Engineer: How does a small helical binder cover exposed hydrophobic side chains while also satisfying the charges around them? That is the problem at this site on a Pseudomonas peptidase C39 domain-containing protein.

Target sequence: MGVSNVFLCAAKSAGAIKKEKFSQGKLIRAEQSSIIRQGICGGISMIFLGLYAKHGLRSLTDAKSYSWSALLEFGLKIQNGLAEVHVDGVGQTASQASAQALAINCTRLGPVVGLKFVKMYPVLTWPCQERISRIVMSEPGYYLIGIPGHYVTAVCSRSGSTVFFDCNAGAAEFSGVDGMIRMLAGYFNNKQVMDLYTGSTNNVHIMRFDAM

Starting minibinder, 67 residues: MTEIEKELVRLKKRLMELYAKMKELHNRGDLGPEYKSASSEFIEIQKIFNKLLIQDLRNSFRRNGFD

Predicted starting complex, target first:
Amino acid sequence: MGVSNVFLCAAKSAGAIKKEKFSQGKLIRAEQSSIIRQGICGGISMIFLGLYAKHGLRSLTDAKSYSWSALLEFGLKIQNGLAEVHVDGVGQTASQASAQALAINCTRLGPVVGLKFVKMYPVLTWPCQERISRIVMSEPGYYLIGIPGHYVTAVCSRSGSTVFFDCNAGAAEFSGVDGMIRMLAGYFNNKQVMDLYTGSTNNVHIMRFDAM
Amino acid sequence: MTEIEKELVRLKKRLMELYAKMKELHNRGDLGPEYKSASSEFIEIQKIFNKLLIQDLRNSFRRNGFD
């Protein structure tokens, strides 16, 4: 059973009012291995947040709206910007350097996709889906979430509706924060999902944006 | 590949070379003139890179219909 099916099952169990697969199909099976790495998933995640903020789109998986080549081209450019290093990082631990760099890069990149970077949260240790839930519930916003080897997103609108997006799996919309809490708990308690998301560190970085 | 994209590739390569050099010198505790020179060049090149990166991103955003 693929991670997209685990996603859809978790979203259904959490009471999603909308859910949609995000799968690049068999043409990207080698790229799925790359997407699991920190490659382009940060870029795709930022594009999703920007599009959702501007158009109210439920998911980047609506192929009628955007071509895959356009998402990959623009996504790669955003990903390279998120990965930019800064001179201050030379004397820091890898964790400190990454957190500082992400804050700087998100400040510069947010406006490109119609977002304003607001805040970097204190670094967490994976797994931490309950802590992630508390943070994304605390304030309305558009959240970029770096987990081991990957990026995911959460949206908490001012009306209370929420969206979770994992570019390896899918997008799900909930009428409130309770659905988001159940989604994160169910999805990130699944062994297949947790085995997929490993990296060189267990650091979790949470970045909040507002719509410009 | 556009001229901006070509320039970004060249600048990124230089930035990574300078970053690696600074990390090596820092790990040895050698923060003298060679380190300071690499740091100054890194900062200058990064200003140019960031300007071009944002321009290239905005061009790509419009070209691909994300606006």
């Amino acid at each position: 059973m693929g991670v997209s099916n685990v996603f859809l099952c978790a979203a259904k169990s959490a009471g999603a009012i909308k859910k949609e697969k995000f799968s690049q199909g068999k043409l990207i099976r080698a790229e799925q291995s790359s997407i699991i790495r920190q490659g382009i998933c940060g870029g795709i995640s930022m594009i999703f947040l920007g599009l959702y903020a501007k158009h109210g789109l439920r998911s980047l998986t609506d192929a009628k709206s955007y071509s895959w080549s356009a998402l990959l081209e623009f996504g790669l450019k955003i990903q390279n910007g998120l990965a930019e290093v800064h001179v201050d990082g030379v004397g820091q631990t890898a964790s400190q350097a990454s957190a500082q760099a992400l804050a700087i890069n998100c400040t510069r990149l947010g406006p490109v996709v119609g977002l304003k970077f607001v805040k970097m949260y204190p670094v967490l240790t994976w797994p931490c889906q309950e802590r992630i839930s508390r943070i994304v519930m605390s304030e309305p916003g558009y959240y970029l979430i770096g987990i081991p080897g990957h990026y995911v997103t959460a949206v908490c609108s001012r009306s209370g509706s929420t969206v979770f997006f994992d570019c390896n799996a899918g997008a799900a919309e909930f009428s409130g924060v309770d659905g988001m809490i159940r989604m994160l708990a169910g999805y990130f308690n699944n062994k297949q999902v947790m085995d997929l998301y490993t990296g060189s560190t267990n650091n979790v970085h949470i970045m909040r944006f507002d719509a410009m | 590949m556009t001229e901006i994209e070509k320039e970004l590739v060249r600048l990124k390569k230089r930035l990574m070379e300078l970053y690696a050099k600074m990390k090596e010198l820092h790990n040895r505790g050698d923060l003298g003139p060679e380190y300071k020179s690499a740091s100054s060049e890194f900062i200058e090149i990064q200003k140019i890179f960031n300007k071009l990166l944002i321009q290239d991103l905005r061009n790509s955003f419009r070209r691909n219909g994300f606006d």

Analyst: All structures and binding effects here are computed, and none has been checked by experiment. Each step is compared with the parent, the best design up to that point.

Engineer: Take E5S, in the binder's first helix. E5 forms a salt bridge with target K77 but lies near the like-charged E73.

Analyst: It is disfavored by the calculation. The variant cannot be placed reliably, so its contacts are unknown. The salt bridge may be worth more than the repulsion costs.

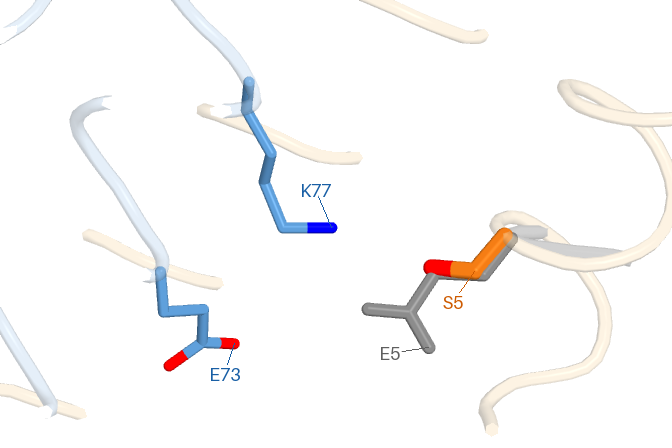
E5S laid onto the parent's pose, with the old side chain gray, the new one orange, and target E73 and K77 blue. Throughout, dashed lines are the polar contacts of just the one model drawn; the discussion ignores those that don't recur across predictions.

Engineer: What about I54F, in the second helix? I54 only grazes target R108 and V112.

Analyst: This is computed to be unfavorable, again with no dependable binding geometry. The ring may be too bulky, but there are no contacts to confirm that.

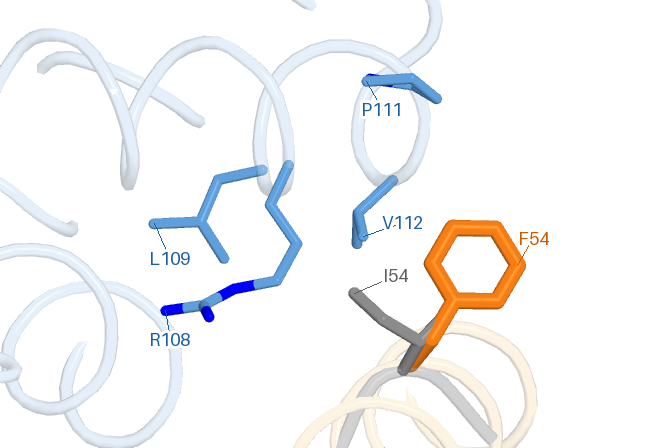
I54F beside target R108, L109, P111 and V112.

Engineer: In the first helix, M22 rests against target loop residues V87 and V90. What does M22V do?

Analyst: The calculation favors it, making it the parent. V22 keeps both contacts, and binder Y19 now reaches target V87. The shorter side chain probably lets the tyrosine settle against the loop.

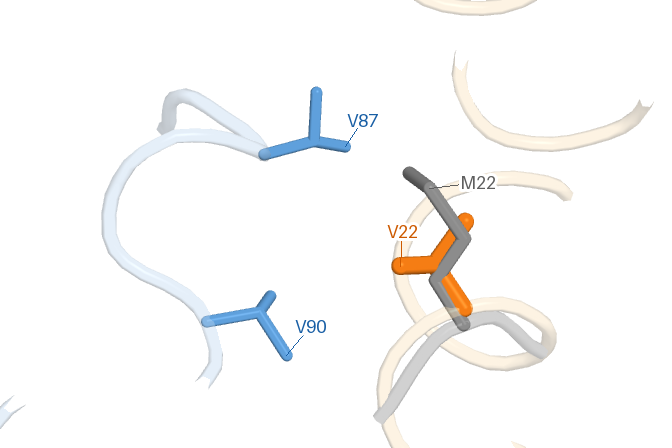
M22V with target V87 and V90.

Engineer: And V22L+F49R? V22 touches those two valines, while F49 in the second helix lies against target E84.

Analyst: The pair is computed to be unfavorable. R49 makes a salt bridge with E84, but L22 and binder Y19 both lose target V87. Poorer nonpolar fit may outweigh the new charge pair.

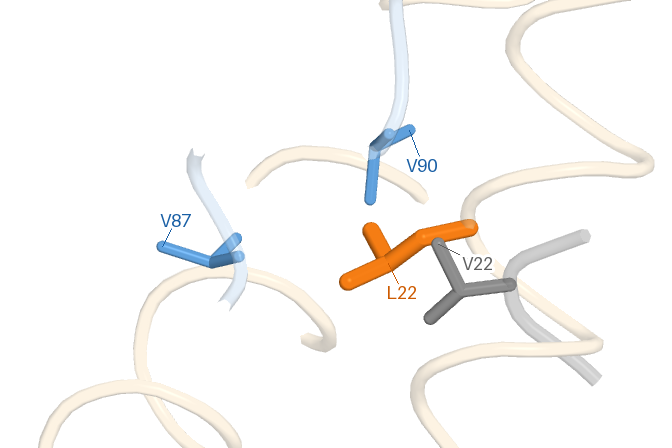
V22L with target V87 and V90.

Engineer: F66M changes the binder's tail, where F66 contacts target Y66, A70, L71 and F74.

Analyst: It is computed to be about neutral, so the parent stays. Methionine keeps target Y66 and F74, while binder S60 trades contact with K77 for a hydrogen bond to E73. A flexible hydrophobe seems adequate here.

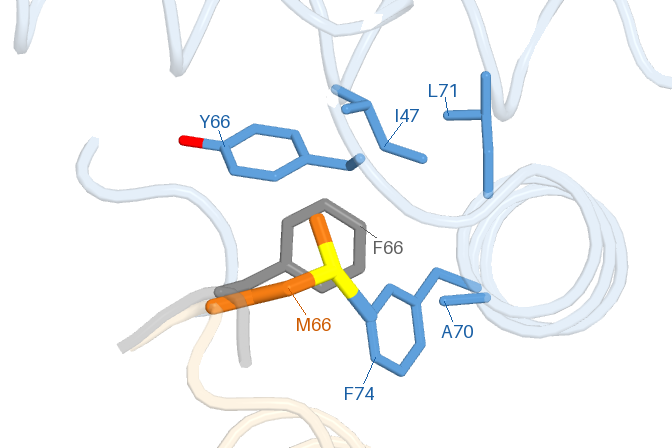
F66M among target I47, Y66, A70, L71 and F74.

Engineer: How about Q46M+L57F, both in the second helix? Q46 hydrogen-bonds to target H86 and the V85 backbone, and L57 sits among target F74, K77, I78 and V112.

Analyst: This step is disfavored by the calculation. M46 touches H86 without either hydrogen bond, and F57 gives up F74 and I78 while reaching L109. Lost polar bonding, a poorly fitting ring, or both could be responsible.

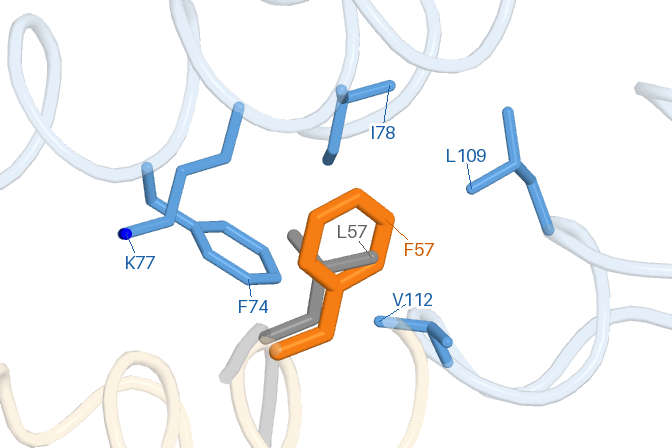
L57F among target F74, K77, I78, L109 and V112.

Engineer: Next is I54E+N64K. In this parent, I54 leans on target R108, while N64, at the second helix's end, touches target A70 and hydrogen-bonds to E73.

Analyst: The calculation strongly disfavors it. E54 still touches R108, without a salt bridge, and K64 keeps A70 while pairing with the charge of E73. These contacts do not explain so large a setback.

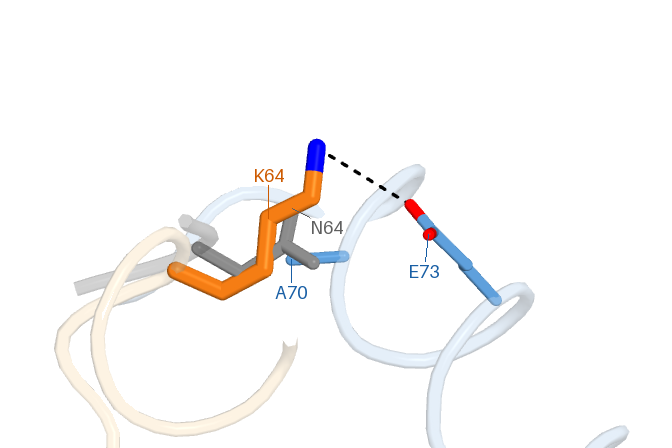
N64K near target A70 and E73.

Engineer: What of S39R+N64Y? S39, early in the second helix, scarcely reaches target V87, and N64 has the contacts just described.

Analyst: The pair is computed to be favorable and is carried forward. R39 lies along V87 and forms a salt bridge with target D88. Y64 contacts A70 and E73, keeping the hydrogen bond. Each combines nonpolar surface with a polar tip, which plausibly suits this mixed site, though neither can be credited alone.

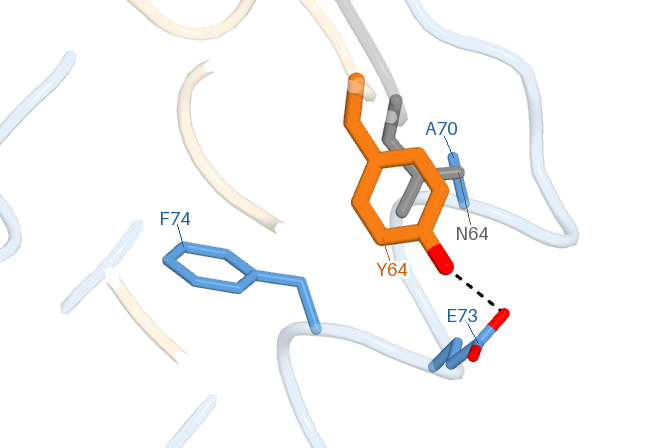
N64Y near target A70, E73 and F74.

Engineer: Binder S60 now touches target F74 and hydrogen-bonds to K77. How does S60D fare?

Analyst: The calculation finds little difference, and serine stays. D60 keeps F74 and makes a salt bridge with K77, while binder Y64 loses its packing against E73. The cost of desolvating a carboxylate may cancel the attraction.

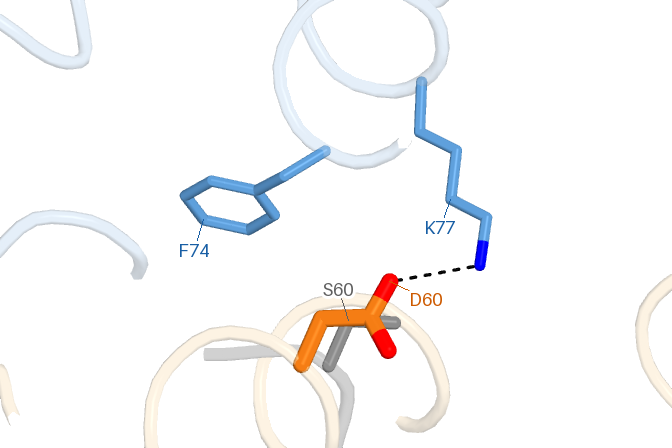
S60D with target F74 and K77.

Engineer: Consider V22L+H26Y. V22 contacts target V87 and V90, and H26, a helical turn along, contacts V90.

Analyst: It is computed to be unfavorable. Y26 adds target G91, but L22 and binder Y19 again lose V87. That recurring loss points toward leucine, although neither step isolates it.

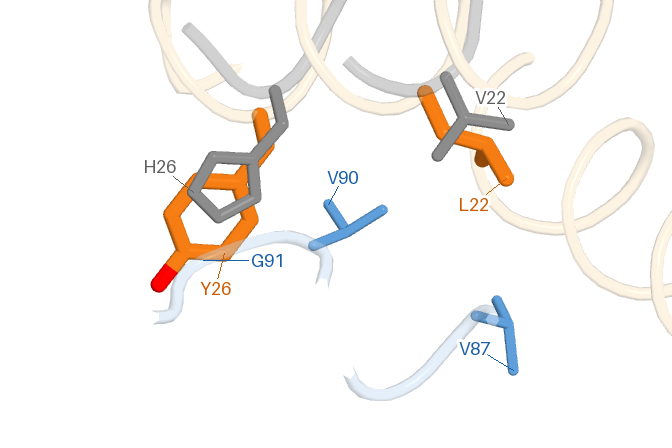
V22L+H26Y beside target V87, V90 and G91.

Engineer: And Y19A? The binder's tyrosine spans target V85, H86, V87 and V90.

Analyst: This is strongly disfavored by the calculation. Alanine only skims V85 and V87. Binder V22 and H26 lose V90, and R39 loses its salt bridge with target D88. The ring appears to support its neighbors' contacts as well as making its own.

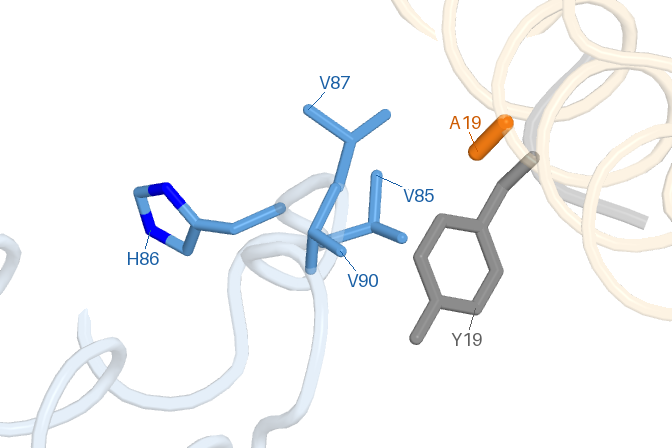
Y19A facing target V85, H86, V87 and V90.

Engineer: What about F61A, late in the second helix, where F61 meets target F74 and V113?

Analyst: It is favored by the calculation and joins the parent. A61 retains F74 and loses V113. The contacts alone do not explain the gain, though the ring may crowd this spot.

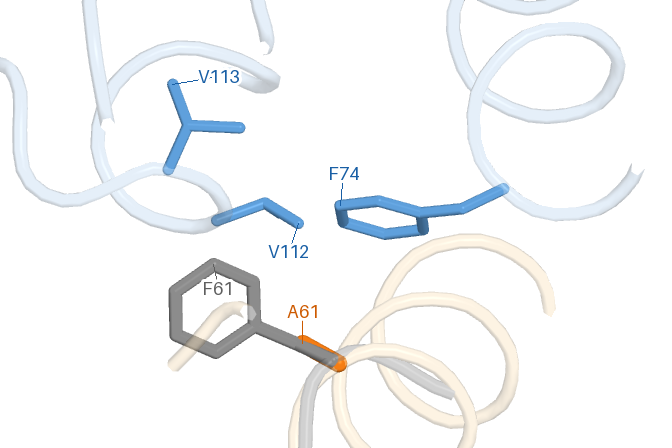
F61A near target F74, V112 and V113.

Engineer: On the same helix, take L53Q+S60T. L53 only brushes target G81, while S60 touches F74 and hydrogen-bonds to K77.

Analyst: This is computed to be favorable, and both substitutions are kept. Q53 hydrogen-bonds to target R108, as does the backbone of binder N50 now. T60 keeps the K77 bond and fits against E73, F74 and K77, while binder R63 gains a salt bridge with E73. The amide, the added methyl group, or both may help.

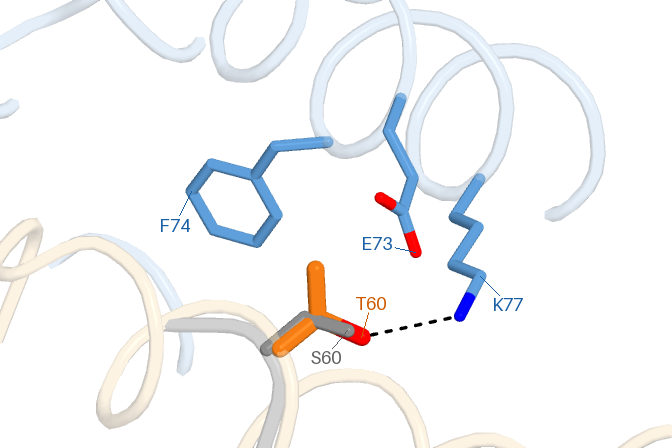
S60T against target E73, F74 and K77.

Engineer: How does Y19Q+Q46V compare? Y19 covers target V85, V87 and V90, and Q46 bonds to H86 and the V85 backbone.

Analyst: The calculation disfavors it. Q19 hardly reaches V85, V46 hardly reaches H86, and binder V22 loses both valines. Nonpolar cover and hydrogen bonds disappear together, so either substitution could contribute.

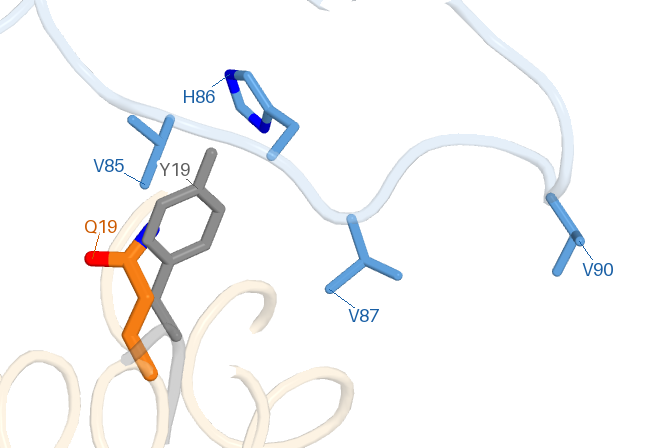
Y19Q facing target V85, H86, V87 and V90.

Engineer: And A61R+Y64F? A61 touches target F74, while Y64 contacts A70 and hydrogen-bonds to E73.

Analyst: The pair is computed to be roughly neutral and is not kept. R61 retains F74 and bonds to the target's V112 backbone. F64 leaves E73 for target I47, L51, Y66, L71 and F74, while binder F66 loses I47 and Y66. The two phenylalanines may be competing for one hydrophobic patch.

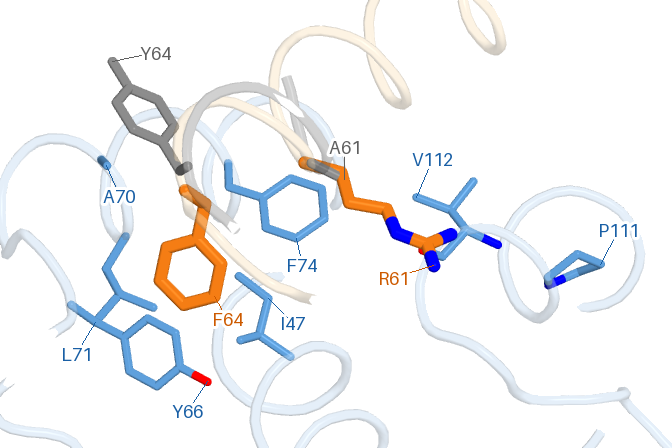
A61R+Y64F with target I47, Y66, A70, L71, F74, P111 and V112.

Engineer: What happens with Y19I+Q53I? Y19 lies over the target's loop valines, and Q53 hydrogen-bonds to R108.

Analyst: It is computed to be highly unfavorable. I19 contacts V85, H86 and V87 but misses V90, and I53 makes only glancing contact with R108. Binder R39 loses its salt bridge and N50 its backbone bond. Hydrophobicity alone probably cannot replace the ring's reach or the amide's bonding, but their shares are unresolved.

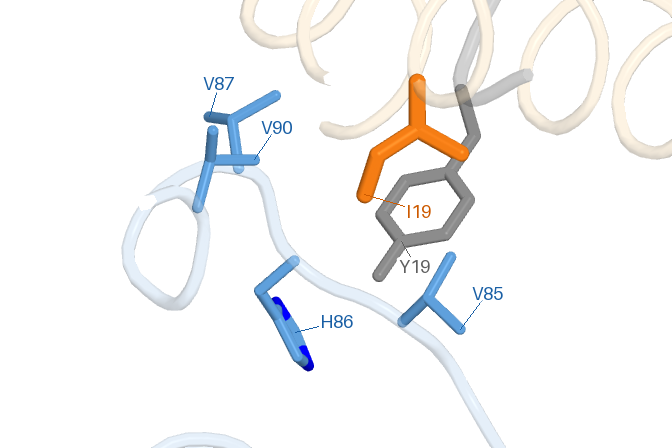
Y19I facing target V85, H86, V87 and V90.

Engineer: Now T60A+F66M. T60 contacts target E73, F74 and K77, bonding to the lysine, and F66 contacts target I47, Y66, A70, L71 and F74.

Analyst: The calculation rates it about level with the parent, which stays. A60 loses E73 and the hydrogen bond. M66 shifts toward target G50, L51 and V113, while binder Y64 leaves E73 for I47, Y66 and L71. New nonpolar contacts may offset the lost polar ones.

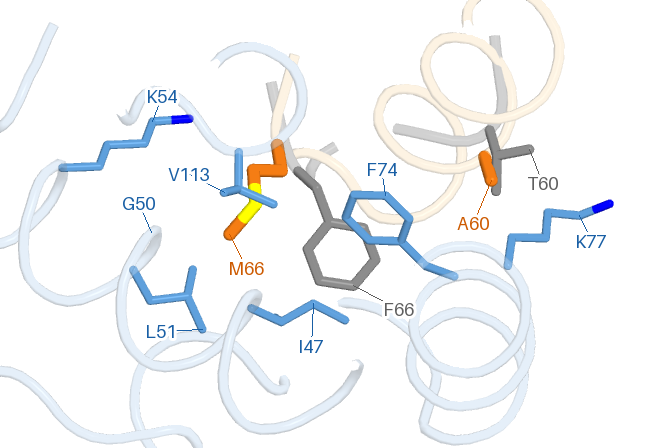
T60A+F66M with target I47, G50, L51, K54, F74, K77 and V113.

Engineer: Which design comes out best overall?

Analyst: The one carrying M22V+S39R+L53Q+S60T+F61A+N64Y. The calculation strongly favors it over the start, and its interface is predicted with confidence.

Its sequence: MTEIEKELVRLKKRLMELYAKVKELHNRGDLGPEYKSARSEFIEIQKIFNKLQIQDLRNTARRYGFD

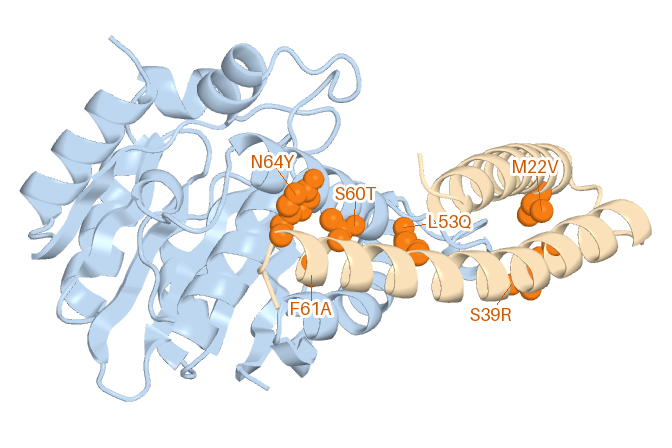
The final complex, with the target pale blue, the binder pale orange, and side chains that differ from the start as orange spheres.

Engineer: So what does this target want from a binder?

Analyst: Over the target's V85, V87 and V90, the predictions favor a broad tyrosine at binder position 19 beside a compact valine at 22. Around target F74, they favor keeping leucine at 57 and a sizable hydrophobe at 66, where phenylalanine and methionine both serve, with alanine preferred to phenylalanine at 61.

Polar partners border these patches. Binder E5 pairs with target K77, Q46 with the V85 backbone and H86, R39 with D88, Y64 with E73, Q53 with R108, and T60 with K77. Except for E5, support for these comes from combined substitutions, as it does for L57.

The predictions argue against replacing the ring at 19, putting phenylalanine at 54, or using the combinations with leucine at 22 or a nonpolar residue at 46. An added salt bridge is not enough in itself for better predicted binding, and the favored designs add polar contacts while keeping both hydrophobic patches covered.